Interviewer: The target is a DUF6497 family protein from uncultured Pelagimonas sp., possibly just one domain of it.

Target sequence: MALGAANASAEEPVEVPSGLDVVFHDWLDDQGAHRFRFIAPEIGQGGKQFDDVVDDMAHLCDQFVLPQLEIQELQASQVVISLMAEPVDFGEMAPGVTQFFESYSVENGLCIWELF

Starting antibody Fv, numbered sequentially along each chain (H: heavy, L: light): VH: DVQLQESGPSLVKPSQTLSLTCSVTGDSIAANYWSWIRKFPGNRLEYMGFVRYNNGTVYNPSLKSRISITRDTSKNQYYLDLNSVTTEDTATYYCANGLLVYWGQGTLVTVSA VL: DIVLTQSPATLSVTPGNSVSLSCRASQSVTYKLHWYQQKSHESPRLLIKYFLIQESGIPSRFSGSGSGTDFTLSINSVETEDFGMYFCQQTFRRPFTFGGGTKLEIK

Predicted starting complex, target first:
């Protein structure tokens, strides 16, 4: 089930520290990595770069993803946060669409910034 | 075991660029995050920034106008360039992996006229 | 910038006794607070990450607690090898600031 029985629905605005417009898109289980994908139209050329949104992705892990995992009673060891300038089908090449992502491990109910 | 080692000049004149190299063994810098930190006289530590795969960088905002962190994956090295230094940039400079688990030995750089 | 205030600046202890080191943040850093040890003439060593997670290979006598703005590093039964500087660091907001340190020394 791509979306799961999460409280948040697709296209719901989500607040992030940078003030960037962010909307939840979908949630996928990709071979043990739980991928939460968001639309952020203002990233890319002429807009926000990776450096501008690194805190936003951490915030999404802490404040969006962890509550969703708890609601679904799922145990996860890895979470991936993706920001996409526009919707992209999972697994498809979209070379003209800016995408940023970051990986976190989940340990003791916390998002651990995965730096290895 | 991951090991990191700083190298570069120990003395730099004001207004010049401070350039340091971190050589990494036991892991590939093509993945993950690679950081620079400095320790001023008086035991004050300052996180300077990191470079990640795809050459993405995140810098301390106070340094953003004069700092550059780059890498050369073929040499398994990453670099710090700090432009327009003053005596206030005198510090021991450390390279470290992203979680700051593995640190280099540190290299003292003195900025003096 | 988030300021981390460590207290006391110097803590003298007889080996075998237990101590607590304080780190107070100027605003909430949630759980993104880390503790490092630096002995004389050595590089810093990560002890505790994310306020309570002990790094691999660190003795069990080191533990962390707190949340939000108030964090504590506890050392149960201090050993002679534990003397040195201790720093906290937050990674909640850039710049990722460090505290000013606590020197742990023999009484």
């Amino acid at each position: 089930m791509a979306l799961g029985a999460a409280n948040a629905s697709a296209e719901e605005p989500v607040e992030v520290p940078s003030g960037l417009d962010v909307v939840f898109h979908d949630w996928l289980d990709d071979q043990g990595a739980h991928r939460f994908r968001f639309i952020a139209p203002e990233i890319g050329q002429g807009g926000k770069q990776f450096d501008d949104v690194v805190d936003d992705m951490a915030h999404l892990c802490d404040q969006f993803v962890l509550p969703q995992l708890e609601i679904q009673e799922l145990q996860a060891s890895q979470v991936v946060i993706s920001l996409m300038a526009e919707p992209v089908d999972f697994g498809e090449m979209a070379p003209g669409v800016t995408q940023f992502f970051e990986s976190y491990s989940v340990e003791n109910g916390l998002c651990i910034w995965e730096l290895f | 075991d991951v090991q990191l080692q700083e190298s570069g000049p120990s003395l730099v004149k004001p207004s010049q660029t401070l350039s340091l190299t971190c050589s990494v063994t036991g892991d590939s810098i093509a993945a993950n995050y690679w950081s620079w930190i400095r320790k001023f006289p008086g035991n004050r530590l300052e996180y300077m920034g990191f470079v990640r795969y795809n050459n993405g960088t995140v810098y301390n905002p106070s340094l953003k106008s004069r700092i550059s962190i780059t890498r050369d994956t073929s040499k398994n090295q990453y670099y710090l360039d700090l432009n327009s230094v003053t005596t206030e940039d005198t510090a021991t400079y450390y390279c470290a992996n992203g979680l700051l688990v593995y640190w280099g030995q540190g290299t003292l750089v003195t900025v003096s006229a | 910038d988030i300021v981390l205030t460590q207290s006391p600046a110097t803590l003298s202890v007889t080996p075998g006794n237990s101590v607590s080191l304080s780190c107070r943040a100027s605003q909430s850093v949630t759980y993104k607070l880390h503790w490092y040890q630096q002995k004389s003439h050595e590089s810093p060593r990560l002890l505790i990450k994310y306020f309570l997670i002990q790094e691999s290979g660190i003795p069990s006598r080191f533990s962390g607690s707190g949340s939000g703005t108030d964090f504590t590093l506890s050392i149960n039964s201090v050993e002679t090898e534990d003397f040195g500087m201790y720093f906290c660091q937050q990674t909640f907001r850039r710049p990722f600031t460090f505290g000013g340190g606590t020197k742990l020394e023999i009484k």

Designer: Every structure and binding effect here is predicted rather than measured.

Interviewer: What does L:Y50M do?

Designer: It ranks about the same, so the baseline stays. L:Tyr50, in CDR-L2, packs against target Ile112 and hydrogen-bonds to the Trp113 backbone. Methionine only grazes target Phe116, but the pose also changes, so the tie says little about the tyrosine's worth.

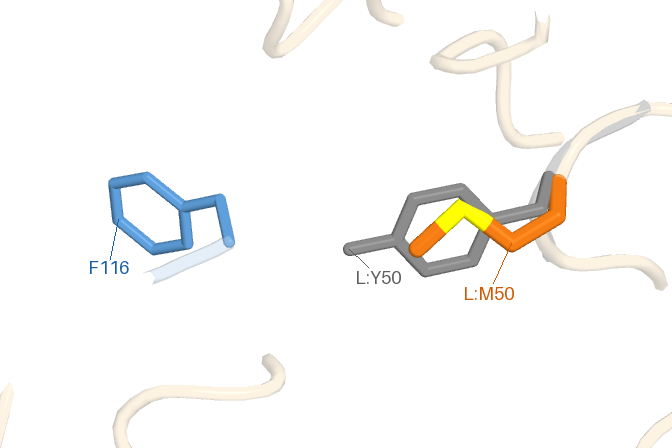
L:Y50M near target Phe116, with the old binder laid onto the new pose, the old side chain gray, the new orange and the target blue. In every panel, a dashed line is a polar contact in that particular model; the discussion ignores those that don't recur across predictions.

Interviewer: And H:Y33A+L:F96I?

Designer: Predicted affinity falls. H:Tyr33, in CDR-H1, hydrogen-bonds to target Glu102 and lies against Trp113 and Leu115, while L:Phe96 in CDR-L3 has no stable contact. The mutant has no reliable pose. I suspect the lost tyrosine, but the swaps come together.

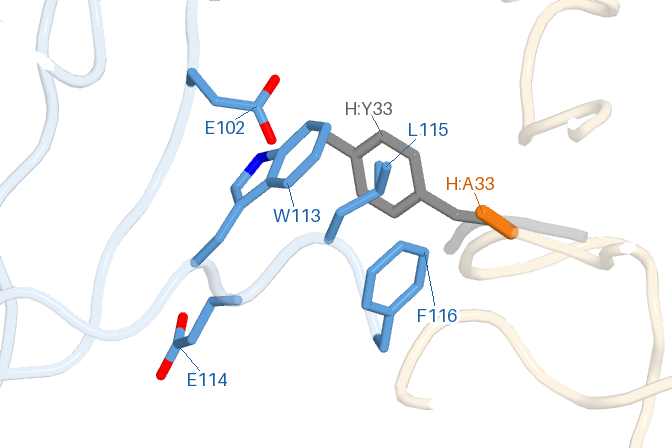
H:Y33A with target Glu102, Trp113 and Leu115.

Interviewer: What if the ring stays, with H:Y33F?

Designer: That ranks worse, again without a trustworthy pose. Phenylalanine lacks only the hydroxyl, which suggests that the hydrogen bond to target Glu102 matters.

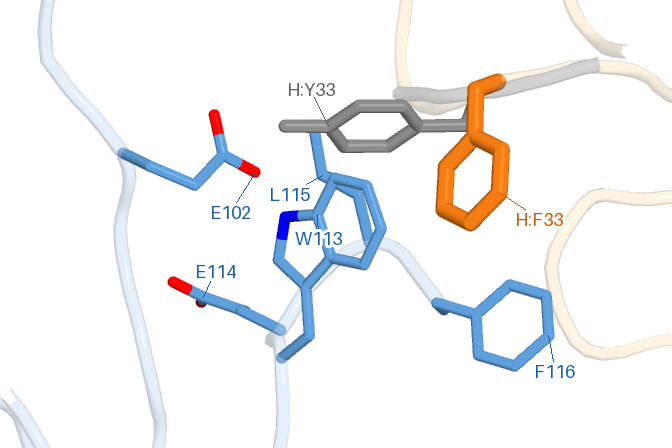
H:Y33F with target Glu102, Trp113 and Leu115.

Interviewer: How about L:F96L alone?

Designer: Predicted affinity holds level, and the baseline stands. Neither side chain touches the target consistently, so there seems little to lose.

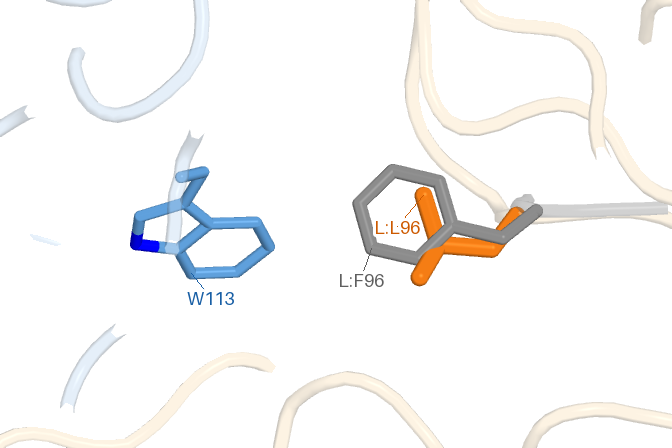
L:F96L beside target Trp113.

Interviewer: What happens with H:V58R?

Designer: It is predicted to weaken binding. H:Val58, in CDR-H2, rests against target Phe50, Asp51 and Val54. Arginine might seem to suit the aspartate, but no dependable pose emerges. A long, charged chain may fit poorly in this partly hydrophobic spot.

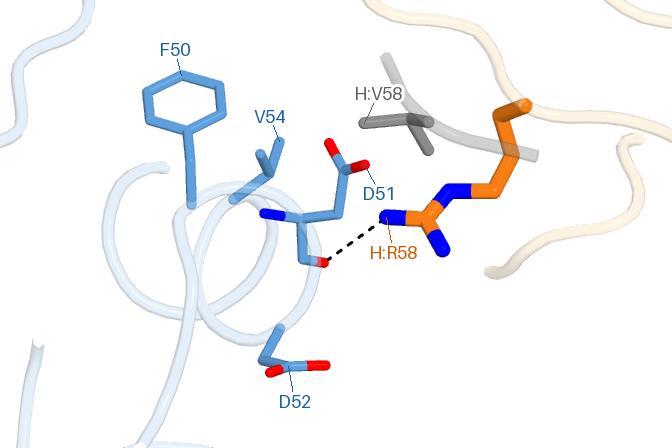
H:V58R with target Phe50, Asp51 and Val54.

Interviewer: And H:L99D, in CDR-H3?

Designer: The ranking hardly moves, so the swap isn't kept. Leucine packs against target Leu115, whereas aspartate just brushes Glu114. H:Asn32 also loses its contact with target Leu115 and its hydrogen bond to Phe116, and H:Asn97 leaves Phe116. The contacts don't explain why this costs so little.

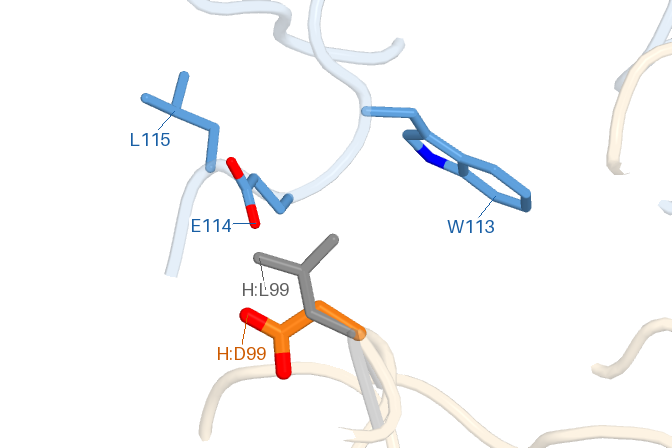
H:L99D with target Trp113, Glu114 and Leu115.

Interviewer: What about H:N32I+L:F51R?

Designer: Predicted binding is essentially unchanged, as is the baseline. H:Asn32, in CDR-H1, touches target Leu115 and Phe116 and hydrogen-bonds to the latter's backbone; isoleucine keeps only Leu115. In CDR-L2, arginine loses L:Phe51's faint touch on target Leu110. H:Asn97 leaves target Phe116, while framework H:Lys64 gains a salt bridge to Asp52, perhaps offsetting the losses.

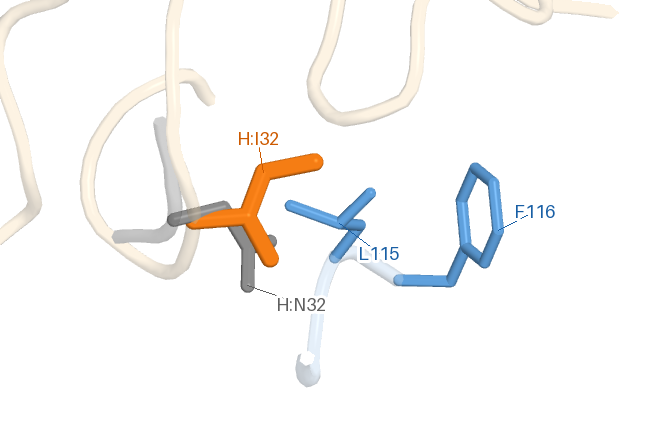
H:N32I with target Leu115 and Phe116.

Interviewer: How does L:Y31Q fare?

Designer: It ranks worse. L:Tyr31, in CDR-L1, packs against target Asp62 and Leu110 and hydrogen-bonds to Asp62 and the Cys111 backbone. Glutamine can form hydrogen bonds too, yet its pose is uncertain, so polarity without the ring seems insufficient.

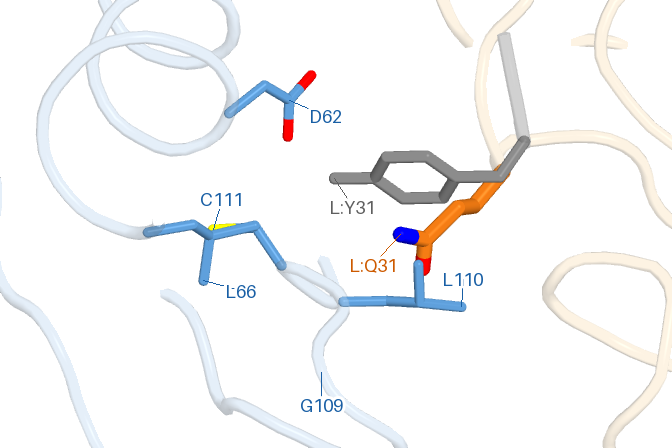
L:Y31Q laid onto the earlier pose, with target Asp62, Leu110 and Cys111.

Interviewer: And L:Y31F?

Designer: Predicted affinity falls here too, with no convincing pose. Phenylalanine offers the ring but no hydroxyl for target Asp62 or Cys111. Taking both mutants together, I infer that the site prefers tyrosine's combination.

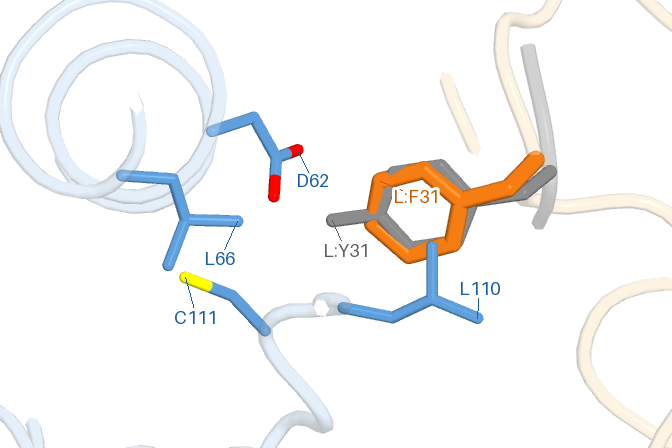
L:Y31F with target Asp62, Leu110 and Cys111.

Interviewer: What does H:N97I do?

Designer: Predicted affinity rises, and this becomes the baseline. Both residues at this CDR-H3 position pack against target Phe116, but a hydrocarbon side chain probably suits that ring better than a polar amide. The gain comes despite H:Asn32 losing touch with target Leu115.

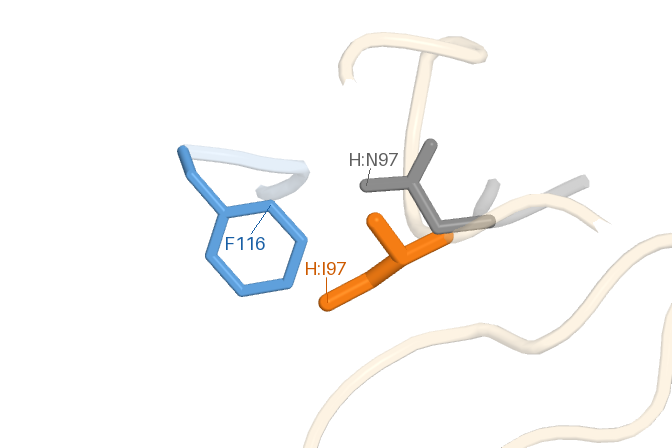
H:N97I beside target Phe116.

Interviewer: On that baseline, what about H:N32G+H:G56Q?

Designer: The pair is predicted to strengthen binding, and both swaps carry forward. Glycine gives up H:Asn32's contact with target Phe116, while glutamine in CDR-H2 reaches target Phe50, where glycine had no lasting contact. H:Phe50 now meets target Leu115, and H:Leu99 and H:Val101 meet Phe116. Removing a side chain may let the target's end settle closer, but neither swap can be credited alone.

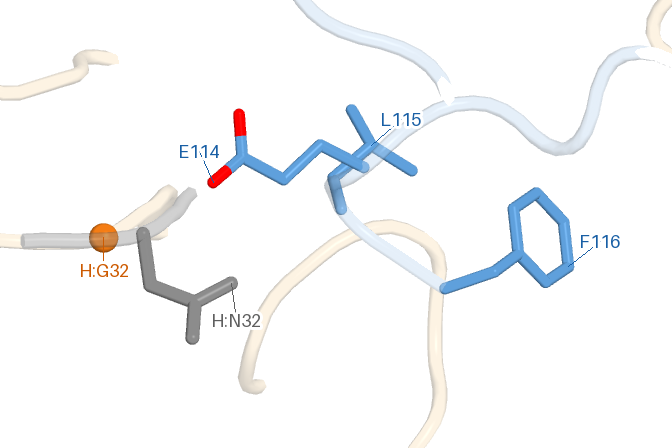
H:N32G with target Glu114, Leu115 and Phe116.

Interviewer: And H:Y53V?

Designer: The mutant ranks worse. H:Tyr53, in CDR-H2, lies against target Phe101, which the shorter valine scarcely reaches. L:Leu46 also loses target Phe116, and L:Ile53 loses Ile112. The larger ring probably helps seat the binder.

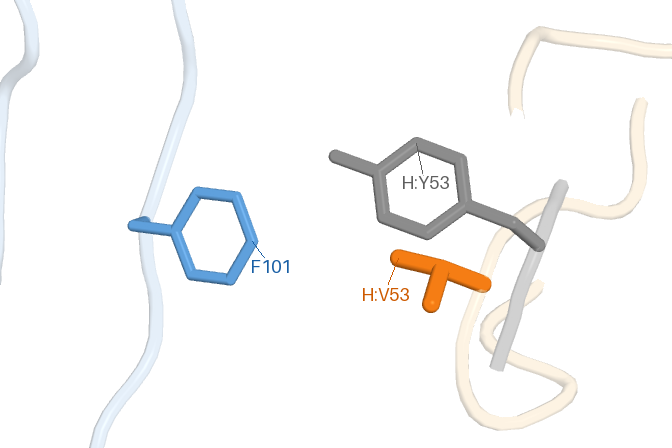
H:Y53V beside target Phe101.

Interviewer: What comes of L:F96W?

Designer: It ranks better and becomes the baseline. By now L:Phe96 packs against target Trp113, and tryptophan keeps that contact with a broader ring, plausibly filling the space better. H:Tyr33 also trades its packing on target Glu102 for packing and a hydrogen bond with Glu114, so part of the benefit may be indirect.

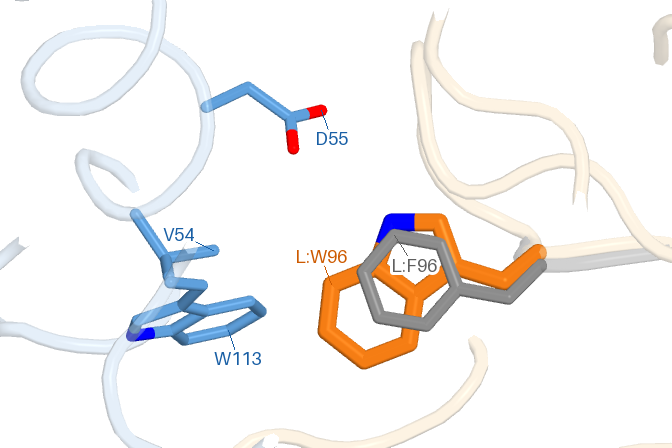
L:F96W with target Val54, Asp55 and Trp113.

Interviewer: How about L:I53A?

Designer: Predicted affinity falls. L:Ile53, in CDR-L2, packs against target Ile112, and alanine seems too short to hold that hydrophobic contact. H:Tyr33 also loses target Glu114, though L:Arg94 picks up Val54.

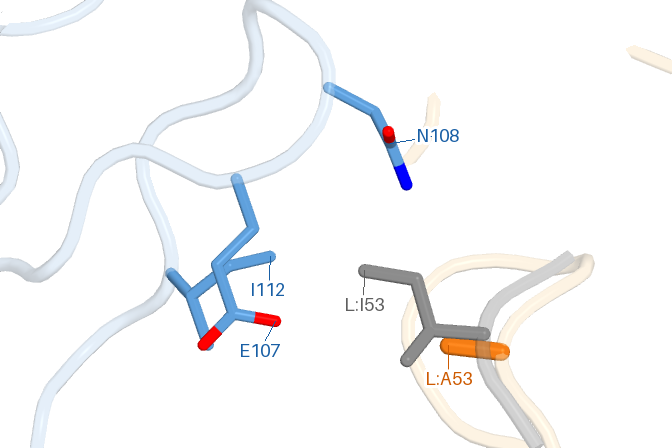
L:I53A with target Glu107, Asn108 and Ile112.

Interviewer: And L:K32D+L:T91I?

Designer: That ranks far worse. L:Lys32, in CDR-L1, forms a salt bridge with target Asp62; aspartate loses it and brings a like charge. In CDR-L3, isoleucine packs against target Phe116, which threonine only skims. L:Leu52 gains target Asn108, but H:Tyr33 loses Glu114 and H:Phe50 loses Leu115. Charge reversal is the likelier cause, though it isn't isolated.

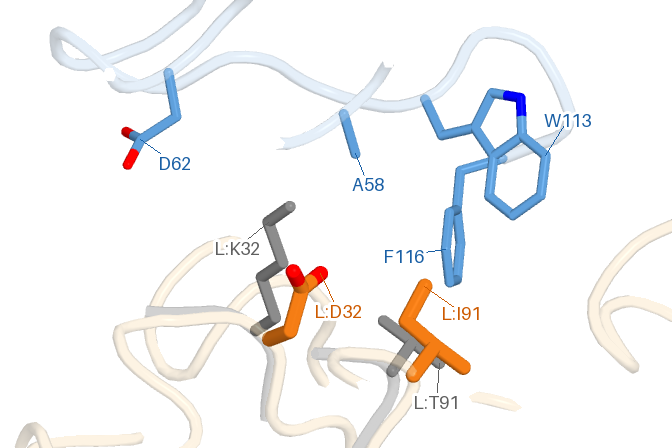
L:K32D+L:T91I with target Asp62, Trp113 and Phe116.

Interviewer: What does L:F51A change?

Designer: Predicted affinity stays about level, so phenylalanine remains. Its light touch on target Leu110 disappears. L:Tyr31 also loses its contacts with target Asp62 and Cys111, which cautions against explaining that tyrosine's value by those hydrogen bonds alone.

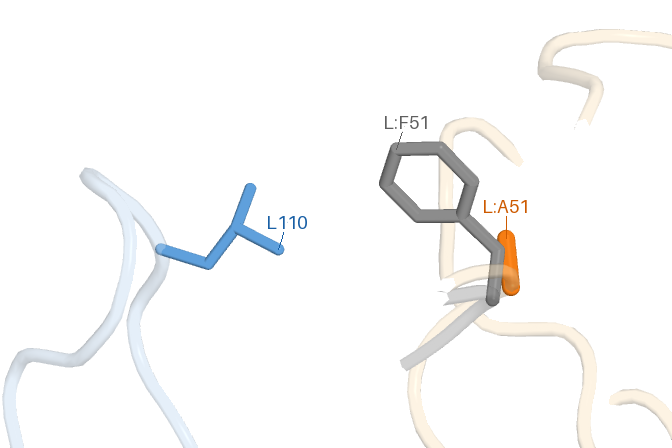
L:F51A beside target Leu110.

Interviewer: What about H:Y33K+L:R94Y?

Designer: They are predicted to weaken binding greatly. Lysine forms a salt bridge with target Glu102 and touches Trp113, but gives up the tyrosine's hold on Glu114 and Leu115. In CDR-L3, L:Arg94 has a salt bridge, packing and a hydrogen bond with target Asp51; tyrosine keeps only the bond from its own backbone to Asp55. H:Phe50 and H:Leu99 also lose target Leu115, and H:Leu99 loses Phe116. Either swap could be responsible.

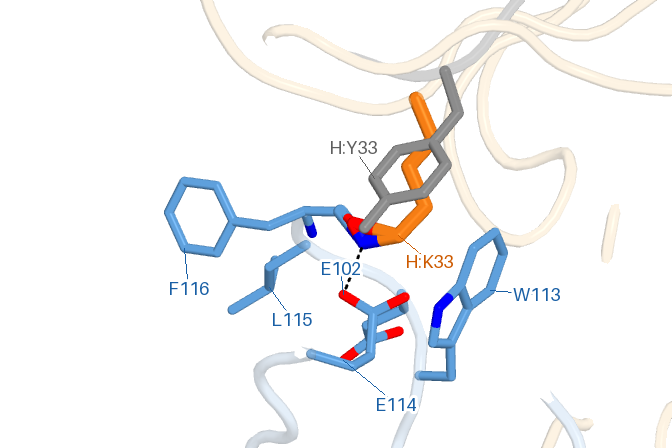
H:Y33K with target Glu102, Trp113, Glu114 and Leu115.

Interviewer: And H:R52L?

Designer: Predicted affinity falls sharply. H:Arg52, in CDR-H2, packs against target Phe50, hydrogen-bonds to the Phe101 backbone and forms a salt bridge with Glu102. Leucine keeps just the packing, so the charged, hydrogen-bonding tip appears important. H:Tyr33 also shifts from target Glu114 to Trp113, and H:Phe50 loses target Phe50.

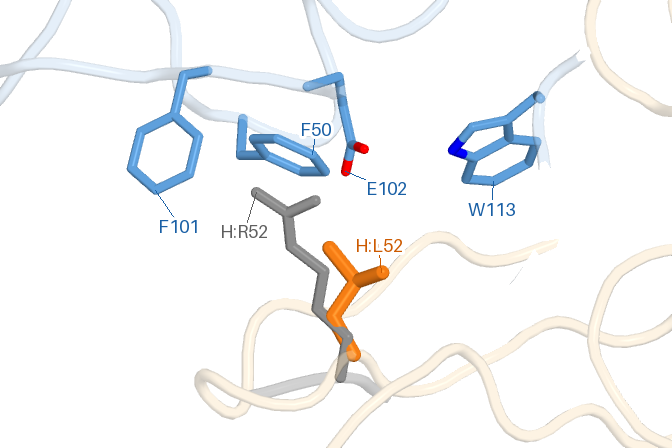
H:R52L with target Phe50, Phe101 and Glu102.

Interviewer: Which design comes out best overall?

Designer: The one carrying H:N32G+H:G56Q+H:N97I+L:F96W. It ranks far better than the start, with a confidently predicted interface.

Final sequence: VH: DVQLQESGPSLVKPSQTLSLTCSVTGDSIAAGYWSWIRKFPGNRLEYMGFVRYNNQTVYNPSLKSRISITRDTSKNQYYLDLNSVTTEDTATYYCAIGLLVYWGQGTLVTVSA VL: DIVLTQSPATLSVTPGNSVSLSCRASQSVTYKLHWYQQKSHESPRLLIKYFLIQESGIPSRFSGSGSGTDFTLSINSVETEDFGMYFCQQTFRRPWTFGGGTKLEIK

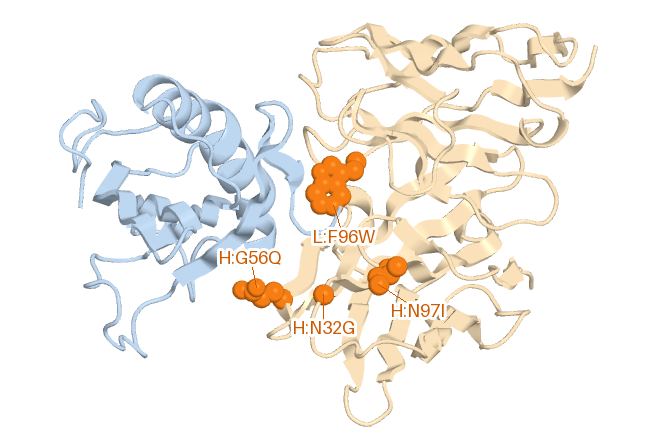
The whole final complex, with the target pale blue, the binder pale orange and side chains that differ from the start as orange spheres.

Interviewer: So what does this target want from a binder?

Designer: The predictions favor hydrophobic cover for the target's C-terminal stretch: L:Ile53 against Ile112, L:Trp96 against Trp113, and isoleucine at H:97, which meets Phe116 when introduced. They also favor a ring at H:53 for target Phe101, compact H:Val58 by target Phe50, and H:Gly32 with H:Gln56 as a pair.

For the target's acidic residues, they favor positive or hydrogen-bonding partners, above all H:Arg52 at Glu102, plus H:Tyr33 at Glu102 and Glu114 and L:Tyr31 at Asp62. L:Lys32 at target Asp62 and L:Arg94 at Asp51 look worth keeping, though the evidence comes from paired swaps.

The predictions argue against removing the hydroxyl from H:Tyr33 or L:Tyr31, shrinking H:Tyr53 or L:Ile53, or stripping away the existing salt bridges. Positive charge also needs the right place, since arginine at H:58 ranks worse even beside an aspartate.